Shaping a nanobody against L-fucose mutarotase

A tryptophan in a loop of bacterial L-fucose mutarotase marks this site, offering both its ring and its backbone to a binder. Our starting nanobody reaches it with CDR3, while also touching neighbouring helices and a proline in the same loop. Every structure and outcome here is a computed prediction, untested by experiment.

Target sequence: MPRLYYALDLRDDPAAIAEYEDWHRPGVVWPEVVASIRAAGIEDMEIFRTGNRLVMMVQVPDGYDAGSRRAADADNPRVQAWEGLMDRYQQRLPWARPGEKWVPMRGIFSLKEALAGSGTTPRSGGADG

Starting nanobody: QVQLVESGGGLVQTGDSLRLSCAASGRTFIIAAMGWFRQAPGKERELVAAISWSDGSTYYADFAKGRFTISRDNAKNMLYLRMSSLKPEDTAVYYCAAFITFLGMQLSPSADYWGQGTQVTVSS

A model of the two together, with the target as the first chain:
Amino acid sequence: MPRLYYALDLRDDPAAIAEYEDWHRPGVVWPEVVASIRAAGIEDMEIFRTGNRLVMMVQVPDGYDAGSRRAADADNPRVQAWEGLMDRYQQRLPWARPGEKWVPMRGIFSLKEALAGSGTTPRSGGADG
Amino acid sequence: QVQLVESGGGLVQTGDSLRLSCAASGRTFIIAAMGWFRQAPGKERELVAAISWSDGSTYYADFAKGRFTISRDNAKNMLYLRMSSLKPEDTAVYYCAAFITFLGMQLSPSADYWGQGTQVTVSS
Repeated sequence: MPRLYYALDLRDDPAAIAEYEDWHRPGVVWPEVVASIRAAGIEDMEIFRTGNRLVMMVQVPDGYDAGSRRAADADNPRVQAWEGLMDRYQQRLPWARPGEKWVPMRGIFSLKEALAGSGTTPRSGGADG
Repeated sequence: QVQLVESGGGLVQTGDSLRLSCAASGRTFIIAAMGWFRQAPGKERELVAAISWSDGSTYYADFAKGRFTISRDNAKNMLYLRMSSLKPEDTAVYYCAAFITFLGMQLSPSADYWGQGTQVTVSS
């Protein structure tokens, strides 16, 4: 089950950072957002913070086809409202493409591949963006 | 469901200008960004320029900087590419592309919707 990793910044304002974390606590995050993540076929999702930098892990099934699953969520006004709320706290990375918030991270090391000791079974973990 | 239709391609001479248009229809509300890609014969499709649908921020490939201008008209759901100082190496099929995101993530490695392409041929 592949894991995808993304980076994003928050505005470097301690009060804004605290509010952002508050919005993601259990019982505070909107149930429609959680339901939408599940309906998109995502198996797990975690967000980590250090300073104003976020890292998000998204776990998806083998052979996941995101393009076919997302049309219904585009019509959900609660999910869109959530994205608008998040925009108040988030700061785009300098290298983010237009329209991109969460920037995919490239895997640069895999212990499993290193322990395999060869290029005969080549596959790095993580997303190639 | 978003449909993209390009127009404005054609045969021009070195140094000419040309404006490409792309009409987006369907559920265009879901678009986070749009862009232009090009593909010359025997080469991989490459990004030319992109523009955010919400705030209008732009990106240009190095070969396009100073010569090409991407713009949008959100009210009409139109994307434009004005190309000036055209060179024979700009000869390619130009594709309009749309990117959608889920909770701010692009889960697919490429654009989500594509037009059928418009040919631009620049003679020497």

Numbering runs sequentially along each chain, with no antibody scheme. All swaps are in the binder, and each design is made from and compared with the reference, the best design so far.

In CDR3, Gln106 grazes target Tyr6 and Glu100. Is complex formation favoured or disfavoured by p.Gln106Arg?

Result: strongly favoured in the prediction, giving a new reference. Arg106 lies against target Arg97 and Glu100 and hydrogen-bonds to the Pro98 backbone. Its reach and hydrogen bonding probably outweigh the like charge of Arg97.

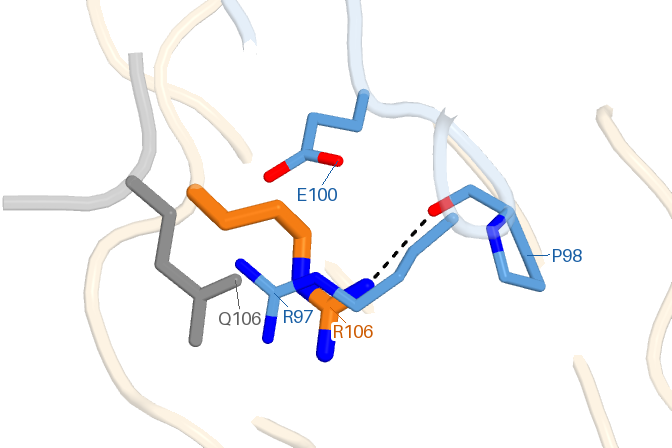
p.Gln106Arg beside target Arg97, Pro98 and Glu100, with the old side chain gray, the new one orange and the target's residues blue. Each close-up shows one of several predicted models, with close polar atoms joined by dashes; a bond that most other predictions lack is treated as absent in the text.

Phe29 in CDR1 rests on target Asp75 and Gln80, and Leu107 in CDR3 on target Arg69 and Arg70. What does p.Phe29Tyr + p.Leu107Tyr do to binding strength?

Result: predicted strength increases, and both swaps join the reference. Tyr29 hydrogen-bonds to target Asp75 and contacts Pro77 and Gln80, while Tyr107 meets target Ala66 and Arg70. The hydroxyl of Tyr29 plausibly helps, but neither swap is isolated.

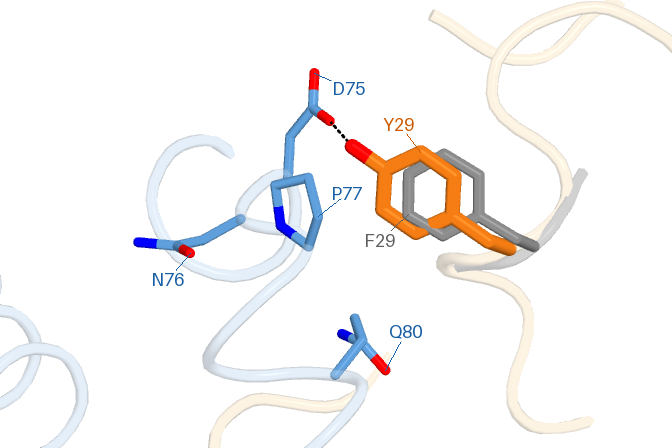
p.Phe29Tyr with target Asp75, Pro77 and Gln80.

Arg106 now engages target Arg97, Pro98 and Glu100. Does the p.Arg106Asn variant bind more tightly than the reference?

Result: no, it is predicted to bind far less tightly. Asn106 only brushes target Arg97, and CDR2 loses bonds to target Gly99 and Arg92. Asparagine seems too short to replace arginine here.

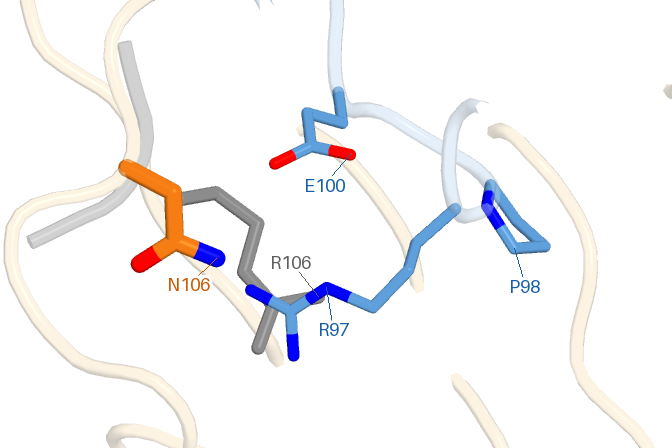
p.Arg106Asn with target Arg97, Pro98 and Glu100.

Tyr107 lies against target Ala66 and Arg70. Does p.Tyr107Gln favour or disfavour the complex?

Result: neither; predicted formation is about the same, and tyrosine stays. Gln107 keeps the contact with target Arg70, suggesting that a ring is dispensable here.

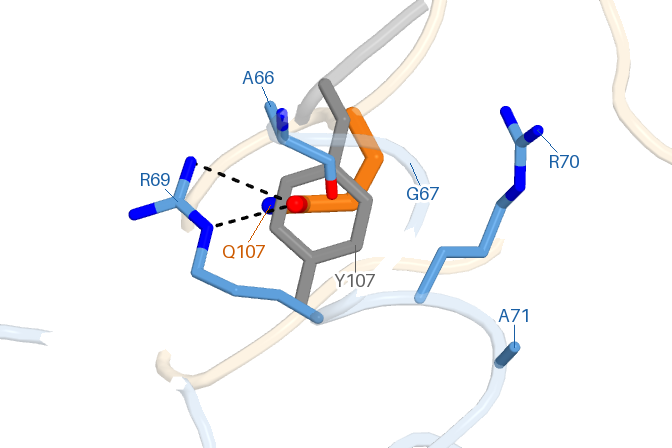
p.Tyr107Gln with target Ala66 and Arg70.

Thr101 in CDR3 lightly touches target Ala74, Gln80 and Gly99. How does p.Thr101Leu affect binding strength?

Result: predicted strength falls sharply. Leu101 contacts target Lys101, but binder Gly104 loses its backbone bond to that lysine, and binder Ser52 and Phe99 lose contacts too. The larger side chain may push the loop out of position.

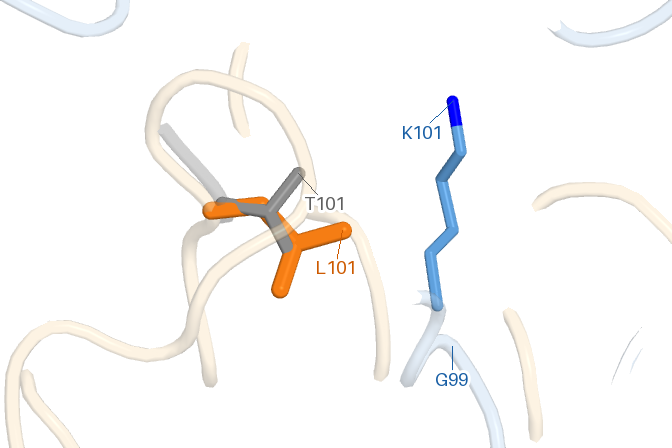
p.Thr101Leu with target Gly99 and Lys101.

Tyr59 in CDR2 hydrogen-bonds to target Arg92 and the Ala96 backbone and covers Arg97 and Pro98, the stretch Arg106 also holds. Does p.Tyr59Pro + p.Arg106Glu bind more tightly?

Result: no, far less tightly in the model. Pro59 retains only target Pro98. Glu106 turns to target Tyr64, Ala66, Arg69 and Arg70, forming a salt bridge with Arg69. These contacts apparently cannot repay what is lost along the loop, though either swap could be responsible.

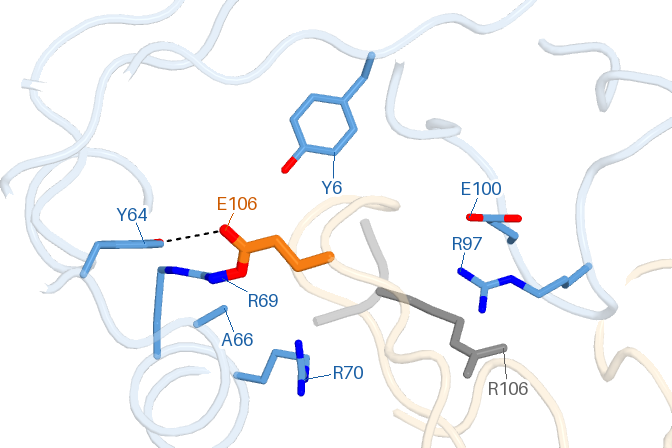
p.Arg106Glu with target Tyr64, Arg69, Arg70 and Arg97.

Ser54 in CDR2 just reaches target Asp87. Is the complex favoured or disfavoured by p.Ser54Phe?

Result: disfavoured in the prediction. Phe54 sits against target Gly84 and Asp87, so added contact is no guarantee. A greasy ring may be a poor neighbour for a carboxylate that prefers water.

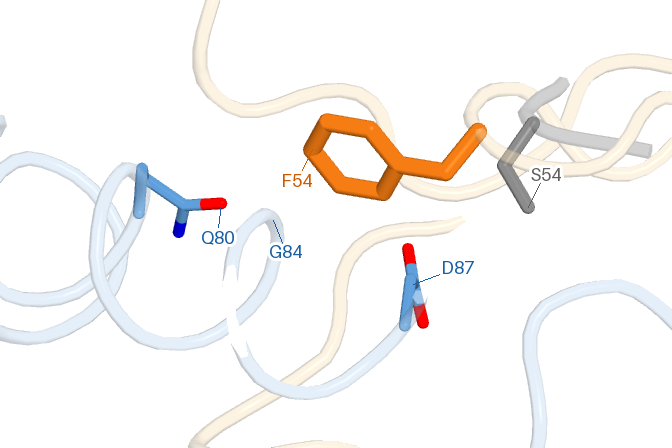
p.Ser54Phe with target Gly84 and Asp87.

Ser52 in CDR2 hydrogen-bonds to the backbone of target Gly99. What is the impact of p.Ser52Arg on binding strength?

Result: a large predicted decrease. That bond disappears, Arg52 approaches target Arg92, and binder Asp55 loses its salt bridge to Arg92. Bulk and charge repulsion are the likely causes.

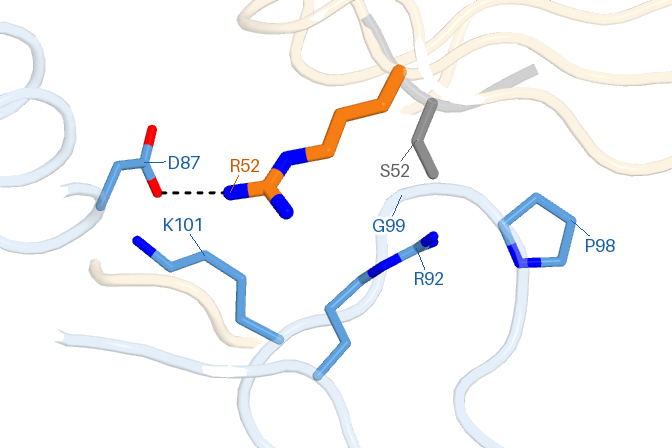
p.Ser52Arg with target Arg92 and Gly99.

Ala33 in CDR1 rests on target Pro98. Does p.Ala33Gly bind more tightly than the reference?

Result: yes, it is predicted to bind more tightly, and it becomes the reference. Gly33 hardly touches target Gly99, but binder Ser57 gains a hydrogen bond to target Arg92, and the Arg106 backbone gains one to target Arg97. Removing the methyl may let the target's loop settle closer.

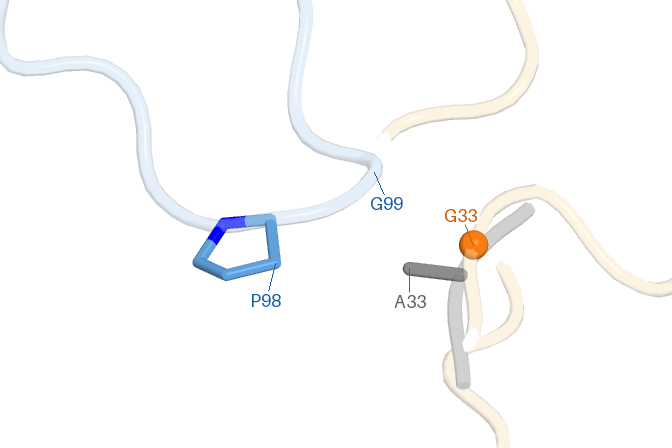
p.Ala33Gly with target Pro98 and Gly99.

In CDR3, the Ser108 backbone hydrogen-bonds to target Arg97, and Tyr113 skims target Ala71. Does p.Ser108Arg + p.Tyr113Ser favour or disfavour complex formation?

Result: strongly disfavoured in the model, which finds no reliable binding arrangement. Arg108 might repel target Arg97, or Tyr113 might support the binder's loop; the pair cannot tell us which.

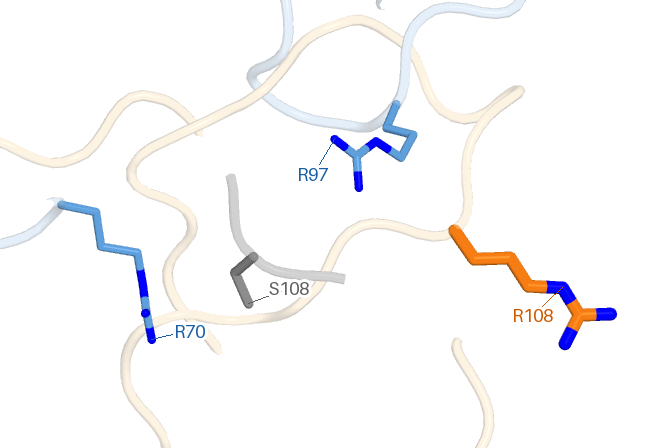
p.Ser108Arg laid onto the earlier design's pose, with target Arg70 and Arg97.

Asp55 in CDR2 forms a salt bridge with target Arg92, and Met105 in CDR3 nestles against target Tyr6, Met56 and Trp102. What happens to binding strength with p.Asp55Ser + p.Met105Ile?

Result: predicted strength drops greatly, and the binder's placement becomes uncertain. Serine gives up the charge, and branched isoleucine may fit where flexible methionine did only poorly. Either could matter.

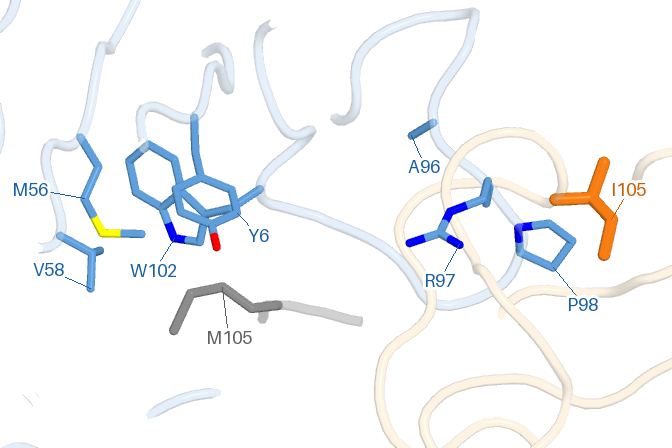
p.Met105Ile laid onto the earlier design's pose, with target Tyr6, Met56 and Trp102.

Phe99 in CDR3 leans on target Pro98. Does p.Phe99Arg bind more tightly?

Result: no, far less tightly by prediction, with no dependable pose. Aromatic rings pair well with proline, and arginine probably sacrifices that fit while adding positive charge near target Arg97.

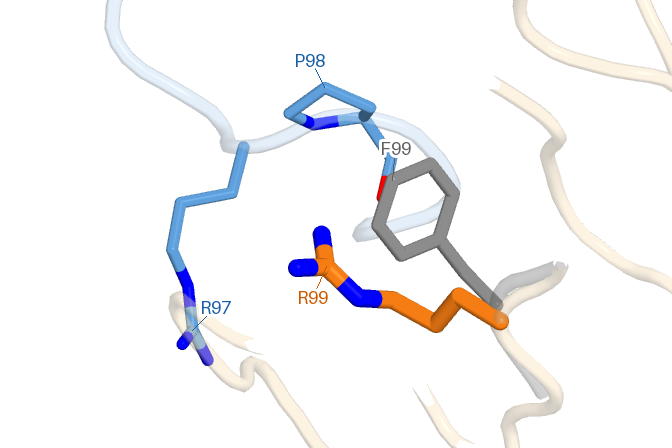
p.Phe99Arg laid onto the earlier design's pose, with target Arg97 and Pro98.

Ala32 in CDR1 contacts target Gly99, and Arg106 holds target Arg97, Pro98 and Glu100. Is the complex favoured or disfavoured by p.Ala32His + p.Arg106Gln?

Result: heavily disfavoured in the prediction, with no trustworthy complex. Returning to glutamine undoes an earlier gain, and histidine may also crowd the target's loop.

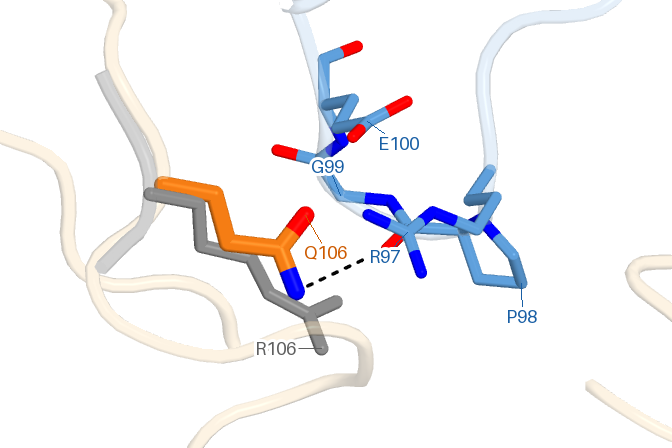
p.Arg106Gln with target Arg97, Pro98, Gly99 and Glu100.

Arg27 in CDR1 forms a salt bridge with target Asp75. Gly104 in CDR3 bonds through its backbone to target Glu83 and the backbones of Lys101 and Trp102. How does p.Arg27Lys + p.Gly104Asn change binding strength?

Result: predicted strength decreases steeply, and no convincing pose emerges. Lysine keeps the charge, so suspicion falls on adding a side chain where backbones meet, though this is not tested alone.

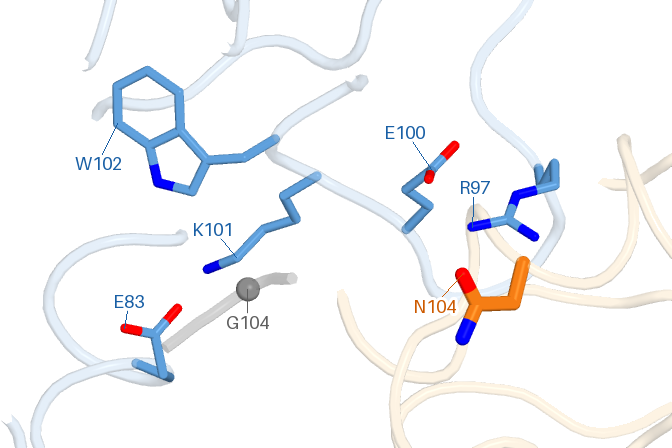
p.Gly104Asn laid onto the earlier design's pose, with target Glu83, Lys101 and Trp102.

Arg106 and Ser108 both make backbone hydrogen bonds to target Arg97. Does p.Arg106Asp + p.Ser108Asp bind more tightly?

Result: no, far less tightly in the model, which cannot place it with confidence. Acids might seem to suit target Arg97, but Asp106 probably lacks arginine's reach and could repel target Glu100. The share due to Asp108 is unknown.

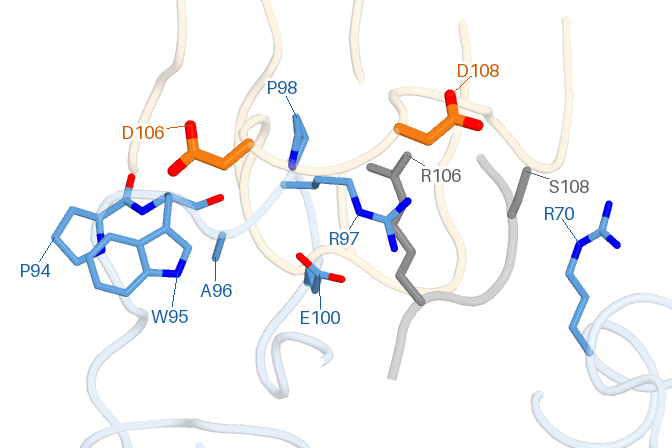
p.Arg106Asp + p.Ser108Asp laid onto the earlier design's pose, with target Arg97, Pro98 and Glu100.

Leu103 in CDR3 sits against target Ile37 and Val79. Does p.Leu103Asn favour or disfavour the complex?

Result: strongly disfavoured by prediction, leaving the binding mode unresolved. A polar amide is probably a poor partner for these hydrocarbon side chains.

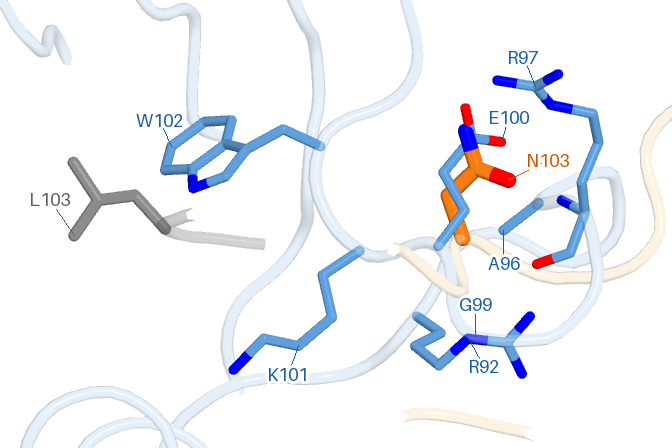
p.Leu103Asn laid onto the earlier design's pose, with target Arg97, Lys101 and Trp102.

The best design overall carries p.Phe29Tyr + p.Ala33Gly + p.Gln106Arg + p.Leu107Tyr. It is predicted to bind far better than the start, with a confidently modelled interface.

Final nanobody: QVQLVESGGGLVQTGDSLRLSCAASGRTYIIAGMGWFRQAPGKERELVAAISWSDGSTYYADFAKGRFTISRDNAKNMLYLRMSSLKPEDTAVYYCAAFITFLGMRYSPSADYWGQGTQVTVSS

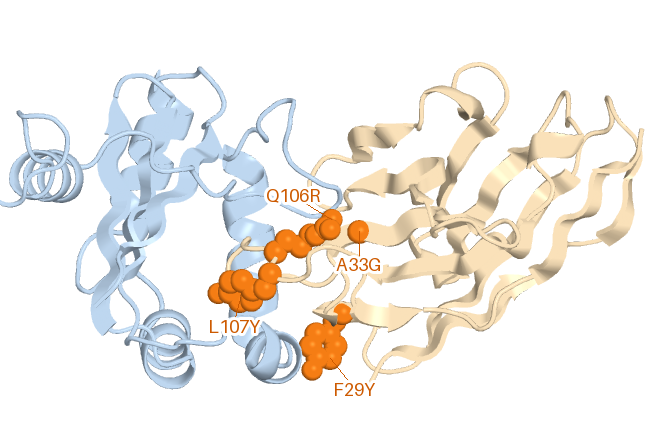
The whole final complex, with the target pale blue, the binder pale orange and the side chains changed from the start as orange spheres.

So what does this target want? The predictions favour a CDR3 with Phe99 on target Pro98, hydrophobic Leu103 against the helices, and long Arg106 reaching the target's loop backbone. The modelled core also includes Phe102, which is never varied, and Gly104 and Met105 at target Trp102, each changed only in a pair. Binder position 107 accepts tyrosine or glutamine.

Around that core, the predictions favour small binder residues at 33, 52, 54 and 101, and the best model has Asp55 facing target Arg92, with Arg27 and Tyr29 facing target Asp75. They argue against crowding the target's loop, setting a positive charge beside target Arg92, shortening Arg106, or making Phe99 or Leu103 polar.